The target is the putative zinc ribbon domain-containing protein of Butyricicoccus pullicaecorum.

Target sequence: MQPMKFCQSCRLPLVPQVQGTEADGSKSESYCMYCYQNGAFTEELTMEDMITRRAPVFANSNPDMTIQEAFDLLHELLPKLERWKTIG

Starting nanobody, numbered sequentially along the chain: QVQLQESGGGLVQAGGSLRLSCAASGSIVSENAMTWYRQAPGKQREWVATMFSSGRTTYASSVEGRFTLSRDNAKNTVYLQMNSLKPEDTAVYYCNLMDSRYGYWGQGTQVTVSS

Predicted structure:
């Protein structure tokens, strides 16, 4: 099975239907269309804001996971993503 | 290329125990979040437990106190010790490794708990 690729900003599964765009209009291999269009991020926010927004959605797609458990998992995952890893 | 292989499933009577293994190649288990999910016939895949890279563990409320994660870094393997098994634990159990860019899944191992 092919591994699932993830948006390097919000960790959304990066399937072709949601790929963002680079400045030249080509599909982004790293970011989804909600985070990245025309070679630029669509929104300025902190990593903590992104985690807070994503945790309920992640928990909702994972039965028996609480929002707090999703929050903790996203706290492990997001700092490693290309958008966020520059802080450390 | 990252590959995950689950093993240790089988048929067991209620109250029994099983230990599942997830052996990884191409990635280091201690550097990633390692998660177990399960899926029973006709149901959504549900989260069971996570071991964070730090070694900290969290469990779904349905298994807490009965299931325990551990890892053997020399063997690059995560274990799920399942005690006091119940018929509702019957499912295919999947191991998942999450690195920054990809999530990897094993093929799954069947656990069947008879009453």
């Amino acid at each position: 099975m092919q591994p699932m690729k993830f948006c390097q900003s919000c960790r959304l599964p990066l399937v072709p239907q949601v790929q963002g765009t680079e400045a030249d209009g080509s599909k982004s291999e790293s970011y989804c269309m909600y985070c990245y269009q025309n070679g630029a991020f669509t929104e300025e926010l902190t990593m903590e804001d992104m985690i807070t927004r994503r945790a309920p959605v992640f928990a909702n797609s994972n039965p028996d996971m609480t929002i707090q458990e999703a929050f903790d998992l996203l706290h492990e995952l997001l700092p490693k993503l290309e958008r966020w890893k520059t802080i450390g | 290329q990252v590959q995950l292989q689950e093993s240790g499933g089988g048929l067991v009577q209620a109250g029994g125990s099983l230990r599942l293994s997830c052996a990884a190649s191409g990635s280091i288990v201690s550097e990633n979040a390692m998660t177990w999910y399960r899926q029973a016939p006709g149901k959504q895949r549900e989260w069971v437990a996570t071991m964070f890279s730090s070694g900290r563990t969290t469990y779904a409320s349905s298994v807490e106190g009965r299931f325990t994660l551990s890892r053997d870094n020399a063997k690059n393997t995560v274990y799920l010790q399942m005690n006091s098994l119940k018929p509702e634990d019957t499912a295919v159990y999947y191991c998942n490794l999450m690195d920054s860019r990809y999530g990897y899944w094993g093929q799954g191992t069947q656990v069947t708990v008879s009453s």

All structures and binding outcomes here are computed, and none has been measured in an experiment.

## Variant 1: Met98 to Gln

The predicted outcome of replacing Met98 with Gln, in the binder's CDR3 loop, is an improvement. Methionine lies against the target's helical Leu73 and Leu77. Glutamine keeps Leu77, trades Leu73 for Phe6 and adds a hydrogen bond to the target's Arg11. The binder's Ser100 backbone also bonds to Arg11, although its Tyr37 loses a bond to the target's Asn62.

A side chain with a polar tip probably suits this border between hydrophobic and charged groups. The variant becomes the baseline, the design against which the next replacement is judged.

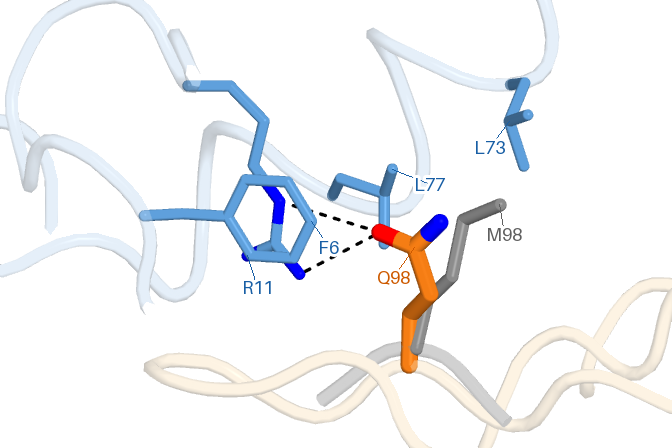
Met98 to Gln beside target Phe6, Arg11, Leu73 and Leu77, with the old side chain gray, the new one orange and target residues blue. In every panel, a dashed line is a polar contact in that particular model; the discussion ignores those that don't recur across predictions.

## Variant 2: Ser100 to Val

The computed binding call for Ser100 to Val, also in CDR3, is a large loss. Serine touches the target's Lys80 and uses its backbone to hydrogen-bond with Gln8 and Arg11. Valine retains Lys80 and Gln8 but loses the Arg11 bond. Its branched side chain may shift the loop, showing how a replacement can disturb even a backbone contact. Ser100 stays.

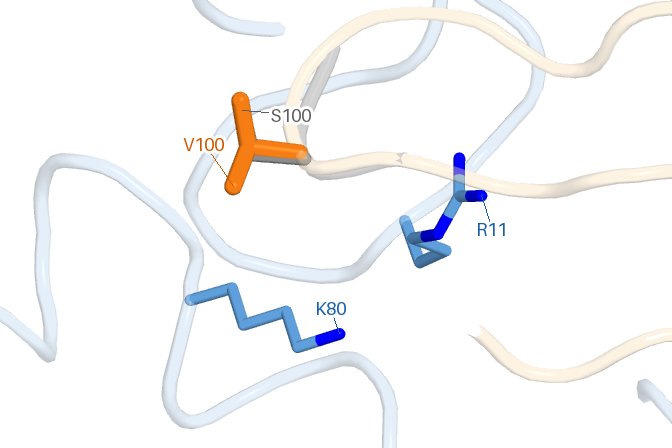
Ser100 to Val, with target Arg11 and Lys80.

## Variant 3: Gly103 to Trp

Gly103 to Trp, farther along CDR3, is predicted to reduce affinity sharply. Glycine forms a backbone-to-backbone hydrogen bond with Met4, in a strand of the target. With tryptophan the complex cannot be modeled reliably, so its contacts are unknown. A large ring plausibly has no room where the backbones approach so closely. The baseline is unchanged.

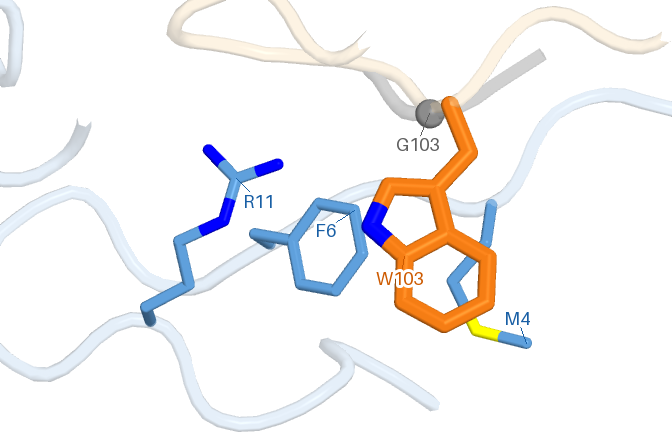
Gly103 to Trp, with target Met4, Phe6 and Arg11.

## Variant 4: Ser100 to Thr and Gly103 to Ala

The modeled verdict on Ser100 to Thr together with Gly103 to Ala is greatly reduced binding. In the baseline, Ser100 bonds to the target's Gln8 and Arg11, and Gly103 to its Met4. The variant yields no dependable bound structure. Each replacement adds just a methyl group, which suggests that this loop is sensitive to small changes, but neither can be blamed individually. Both are discarded.

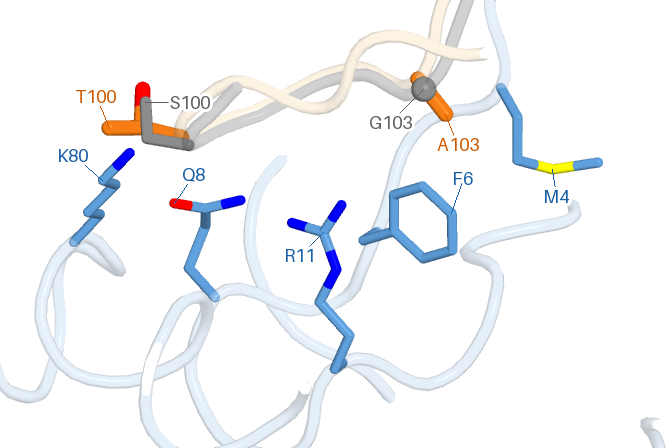
Ser100 to Thr and Gly103 to Ala, with target Met4, Phe6, Gln8, Arg11 and Lys80.

## Variant 5: Phe52 to Tyr

Replacing Phe52 with Tyr, in CDR2, leaves predicted engagement of the target about the same. Either ring rests against Asp72, Leu73 and Glu76 on the target's helix. The added hydroxyl finds no hydrogen-bond partner on the target, and a new bond from the binder's Arg101 to the target's Ser30 brings no evident benefit. The shared ring appears to be what matters, and Phe52 remains.

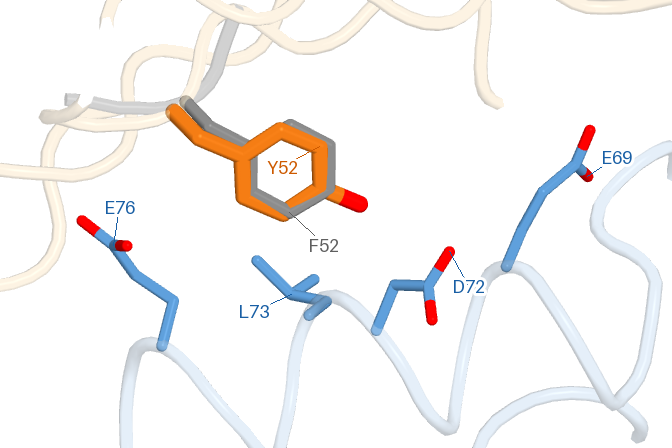
Phe52 to Tyr, with target Glu69, Asp72, Leu73 and Glu76.

## Variant 6: Gly103 to Asp

For Gly103 to Asp, the predicted call is a large loss of binding. Aspartate preserves the backbone bond to the target's Met4 and adds contact with Phe6. However, the binder's Gln98 loses touch with Phe6, and both Gln98 and Ser100 lose their bonds to Arg11. A charged group beside an aromatic ring may be costly to shield from water, and it seems to unsettle its neighbors. The baseline keeps glycine.

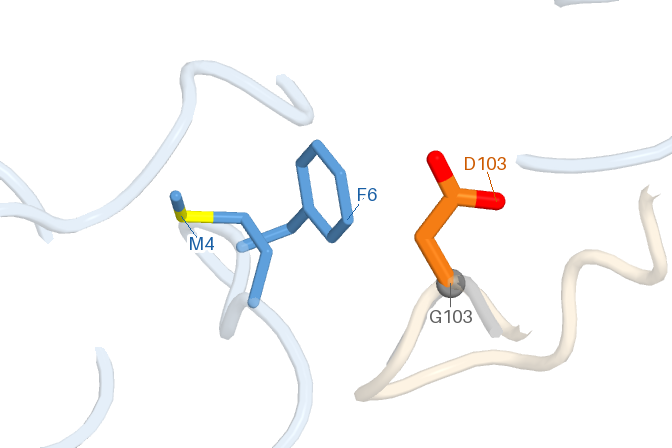
Gly103 to Asp, with target Met4 and Phe6.

## Variant 7: Arg101 to Lys

In the modeled complex, Arg101 to Lys is essentially affinity-neutral. This CDR3 arginine bonds backbone to backbone with the target's Phe6 and leans against Gln8. Lysine gives up the Gln8 contact but keeps the backbone bond and the positive charge, which may be enough. Arg101 is retained.

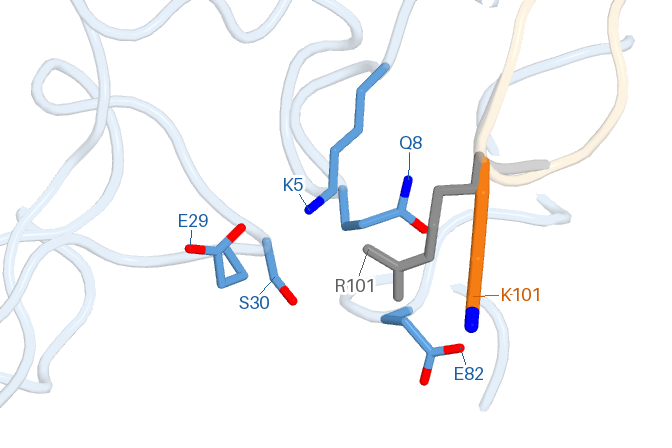
Arg101 to Lys, with target Lys5, Gln8, Glu29, Ser30 and Glu82.

## Variant 8: Gly103 to Tyr

The computed verdict on Gly103 to Tyr is much weaker binding. As with tryptophan, the binder has no trustworthy placement on the target, so the fate of the bond to the target's Met4 is unknown. Crowding by the ring is again a reasonable inference, and the replacement is dropped.

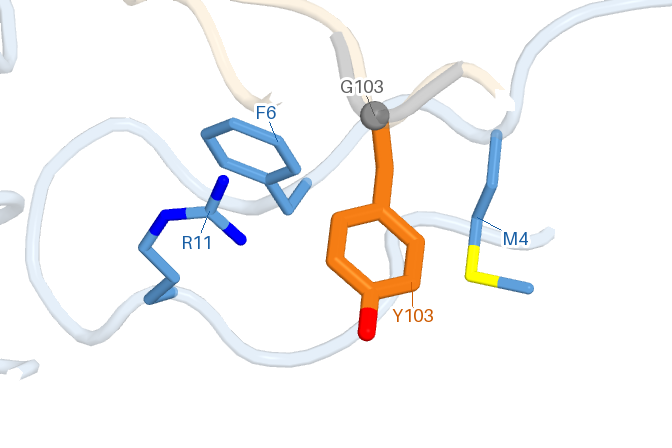
Gly103 to Tyr, with target Met4, Phe6 and Arg11.

## Variant 9: Thr50 to Leu

The expected result of Thr50 to Leu, in CDR2, is improved engagement. Threonine only grazes the target's Leu73, whereas the longer, nonpolar leucine settles against it. Elsewhere, the binder's Tyr37 regains its bond to Asn62 and its Thr58 bonds to Glu69, while its Ala33 loses some contact with Glu76. Better coverage of a hydrophobic spot on the helix probably contributes to the gain. This variant, with Gln98 and Leu50, becomes the baseline.

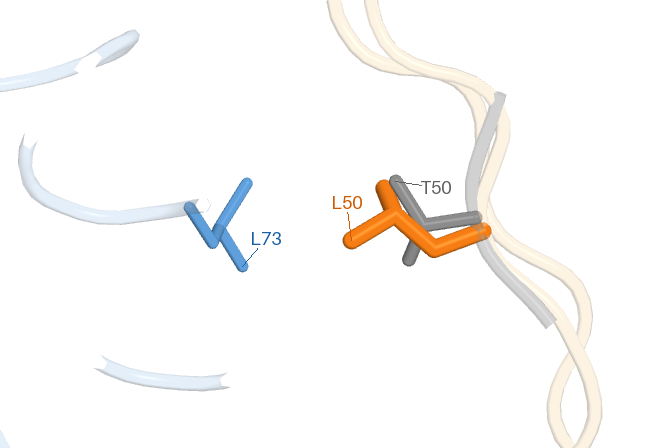
Thr50 to Leu, with target Leu73.

## Variant 10: Gly103 to Ser

The binding call for Gly103 to Ser is a large predicted loss. Serine keeps the backbone bond to the target's Met4 and touches Phe6, while the binder's Gln98 loses its own Phe6 contact. Even a small side chain may be awkward in this version of the loop, though that exchange hardly explains so large an effect. The baseline stands.

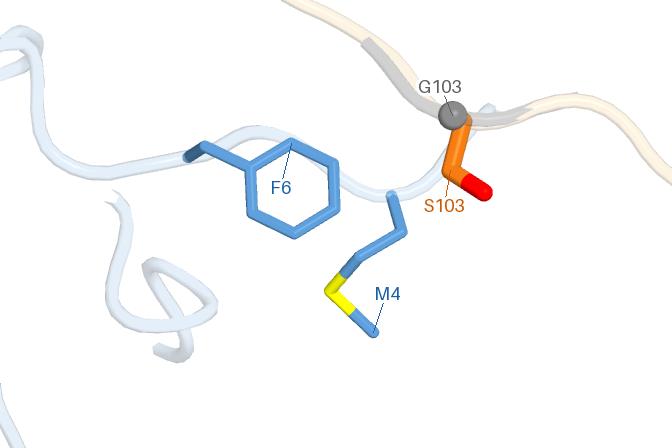
Gly103 to Ser, with target Met4 and Phe6.

## Variant 11: Gly103 to Asp

On the baseline containing Leu50, Gly103 to Asp is again computed to be strongly affinity-reducing. Aspartate holds the bond to the target's Met4 and takes over the Phe6 contact from the binder's Gln98. This time no Arg11 bonds are lost, so their loss cannot be the whole explanation for variant 6. The replacement is not kept.

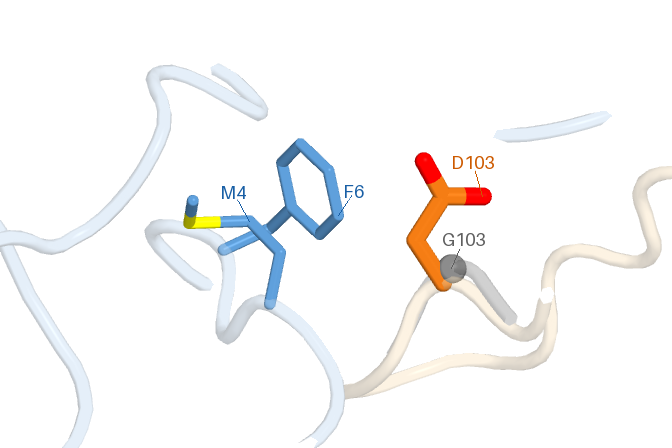
Gly103 to Asp, with target Met4 and Phe6.

## Variant 12: Asp99 to Gly and Gly103 to Ser

The predicted verdict on Asp99 to Gly combined with Gly103 to Ser is improved binding. Gly99 keeps the backbone bond that aspartate makes to the target's Arg11. Ser103 behaves as before, bonding to Met4 and replacing Gln98 against Phe6. The binder's Tyr94 now reaches the target's Met1, and its Tyr102 reaches Met4.

This design differs from variant 10 only at position 99, so Gly99 turns a large loss into a gain when Ser103 is present. Glycine's flexibility, or the removal of a charge, may let the loop accommodate serine. Gly99 is not tried alone, so whether serine adds anything is unknown. Both replacements enter the baseline.

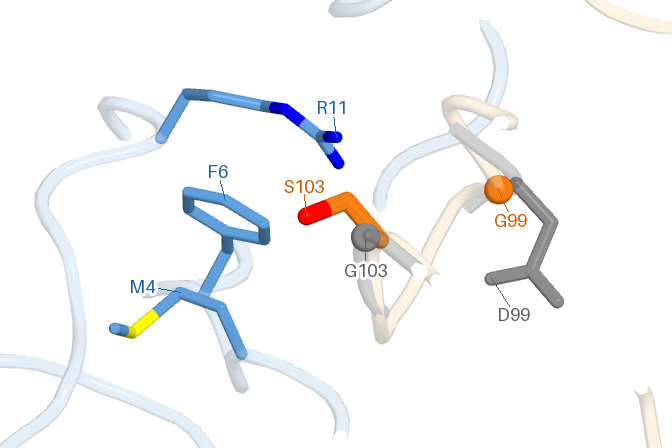
Asp99 to Gly and Gly103 to Ser, with target Met4, Phe6 and Arg11.

## Variant 13: Ser53 to Thr

Ser53 to Thr, in CDR2, produces no appreciable change in modeled engagement. Both residues hydrogen-bond to the target's Glu76 through backbone and side chain. Threonine adds nonpolar contact with Glu76, but the binder's Ala33 loses its backbone bond to that residue, and the effects may cancel. Ser53 stays.

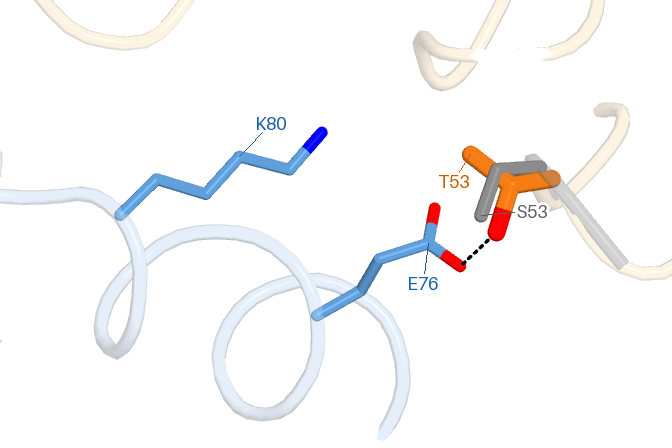
Ser53 to Thr, with target Glu76 and Lys80.

## Variant 14: Phe52 to Asn and Tyr102 to Met

The computed call for Phe52 to Asn with Tyr102 to Met is a large loss of binding. Methionine preserves tyrosine's contacts with the target's Pro3, Met4 and Lys5. Asparagine keeps Glu76 but no longer reaches Asp72 or Leu73. The binder's Ala33 and Thr58 also lose their bonds to Glu76 and Glu69, respectively. The contacts point toward position 52, although the paired change cannot establish this. Neither replacement is carried forward.

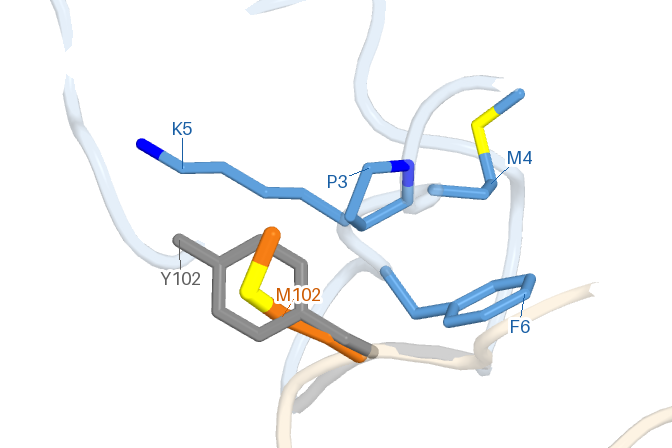
Tyr102 to Met, with target Pro3, Met4, Lys5 and Phe6.

## Variant 15: Arg56 to Pro

Arg56 to Pro, in CDR2, is predicted to reduce affinity. Arginine forms a salt bridge with the target's Asp72, whereas proline makes no lasting contact. The binder's Ser61 also loses its bonds to the target's Asp64, and its Glu46 lies close to that like charge. Losing the ion pair is a likely cause, though proline may also constrain the backbone. Arg56 remains.

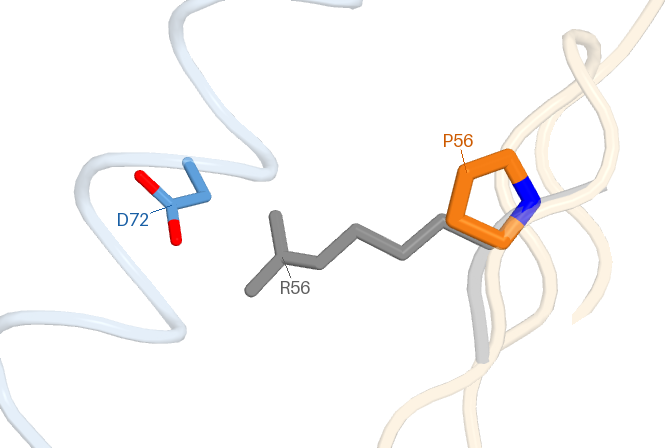
Arg56 to Pro, with target Asp72.

## Variant 16: Phe52 to Ser

The modeled verdict on Phe52 to Ser is greatly reduced binding. Where the ring covers the target's Asp72, Leu73 and Glu76, serine only brushes Glu76. The binder also loses its bonds from Ala33 to Glu76 and from Thr58 to Glu69, along with the Arg56 salt bridge. Since tyrosine is tolerated here, an aromatic ring probably both covers the helix and positions the surrounding polar groups. Phe52 is retained.

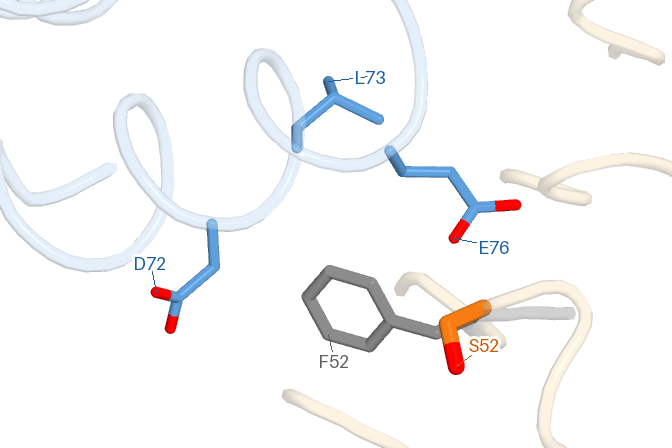
Phe52 to Ser, with target Asp72, Leu73 and Glu76.

## The final design

The best design is variant 12, which carries Thr50 to Leu, Met98 to Gln, Asp99 to Gly and Gly103 to Ser. It is predicted to bind far better than the starting nanobody, and its interface is modeled with confidence.

Final sequence: QVQLQESGGGLVQAGGSLRLSCAASGSIVSENAMTWYRQAPGKQREWVALMFSSGRTTYASSVEGRFTLSRDNAKNTVYLQMNSLKPEDTAVYYCNLQGSRYSYWGQGTQVTVSS

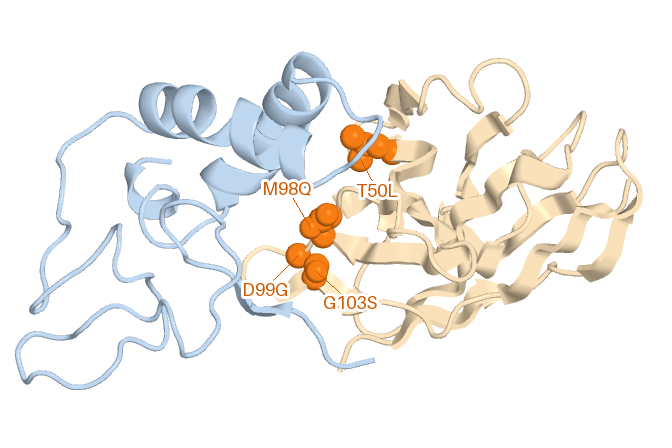
The final complex, with the target pale blue, the binder pale orange and the side chains that differ from the start as orange spheres.

## What the predictions favor

Against the target's helix, the predictions favor nonpolar contact bordered by polar partners. The binder does best with leucine at 50 against Leu73, Phe or Tyr at 52, Ser or Thr at 53 for Glu76, and arginine at 56 for Asp72. Small polar residues at 52 and proline at 56 are best avoided. Framework residues Trp47, Ser61 and Ser62 extend the interface around the target's Asp64, but their preferences are untested.

Near the target's N-terminus, the predictions favor a CDR3 that maintains backbone bonds to Met4, Phe6, Gln8 and Arg11. This calls for glutamine at 98 to bond with Arg11, serine rather than a branched residue at 100, and Arg or Lys at 101. Position 103 suits glycine, or serine when accompanied by Gly99. With Asp99 in place, every replacement tried at 103 is predicted to weaken binding greatly, so aromatic and acidic residues are poor choices there, and positions 99 and 103 are best chosen together.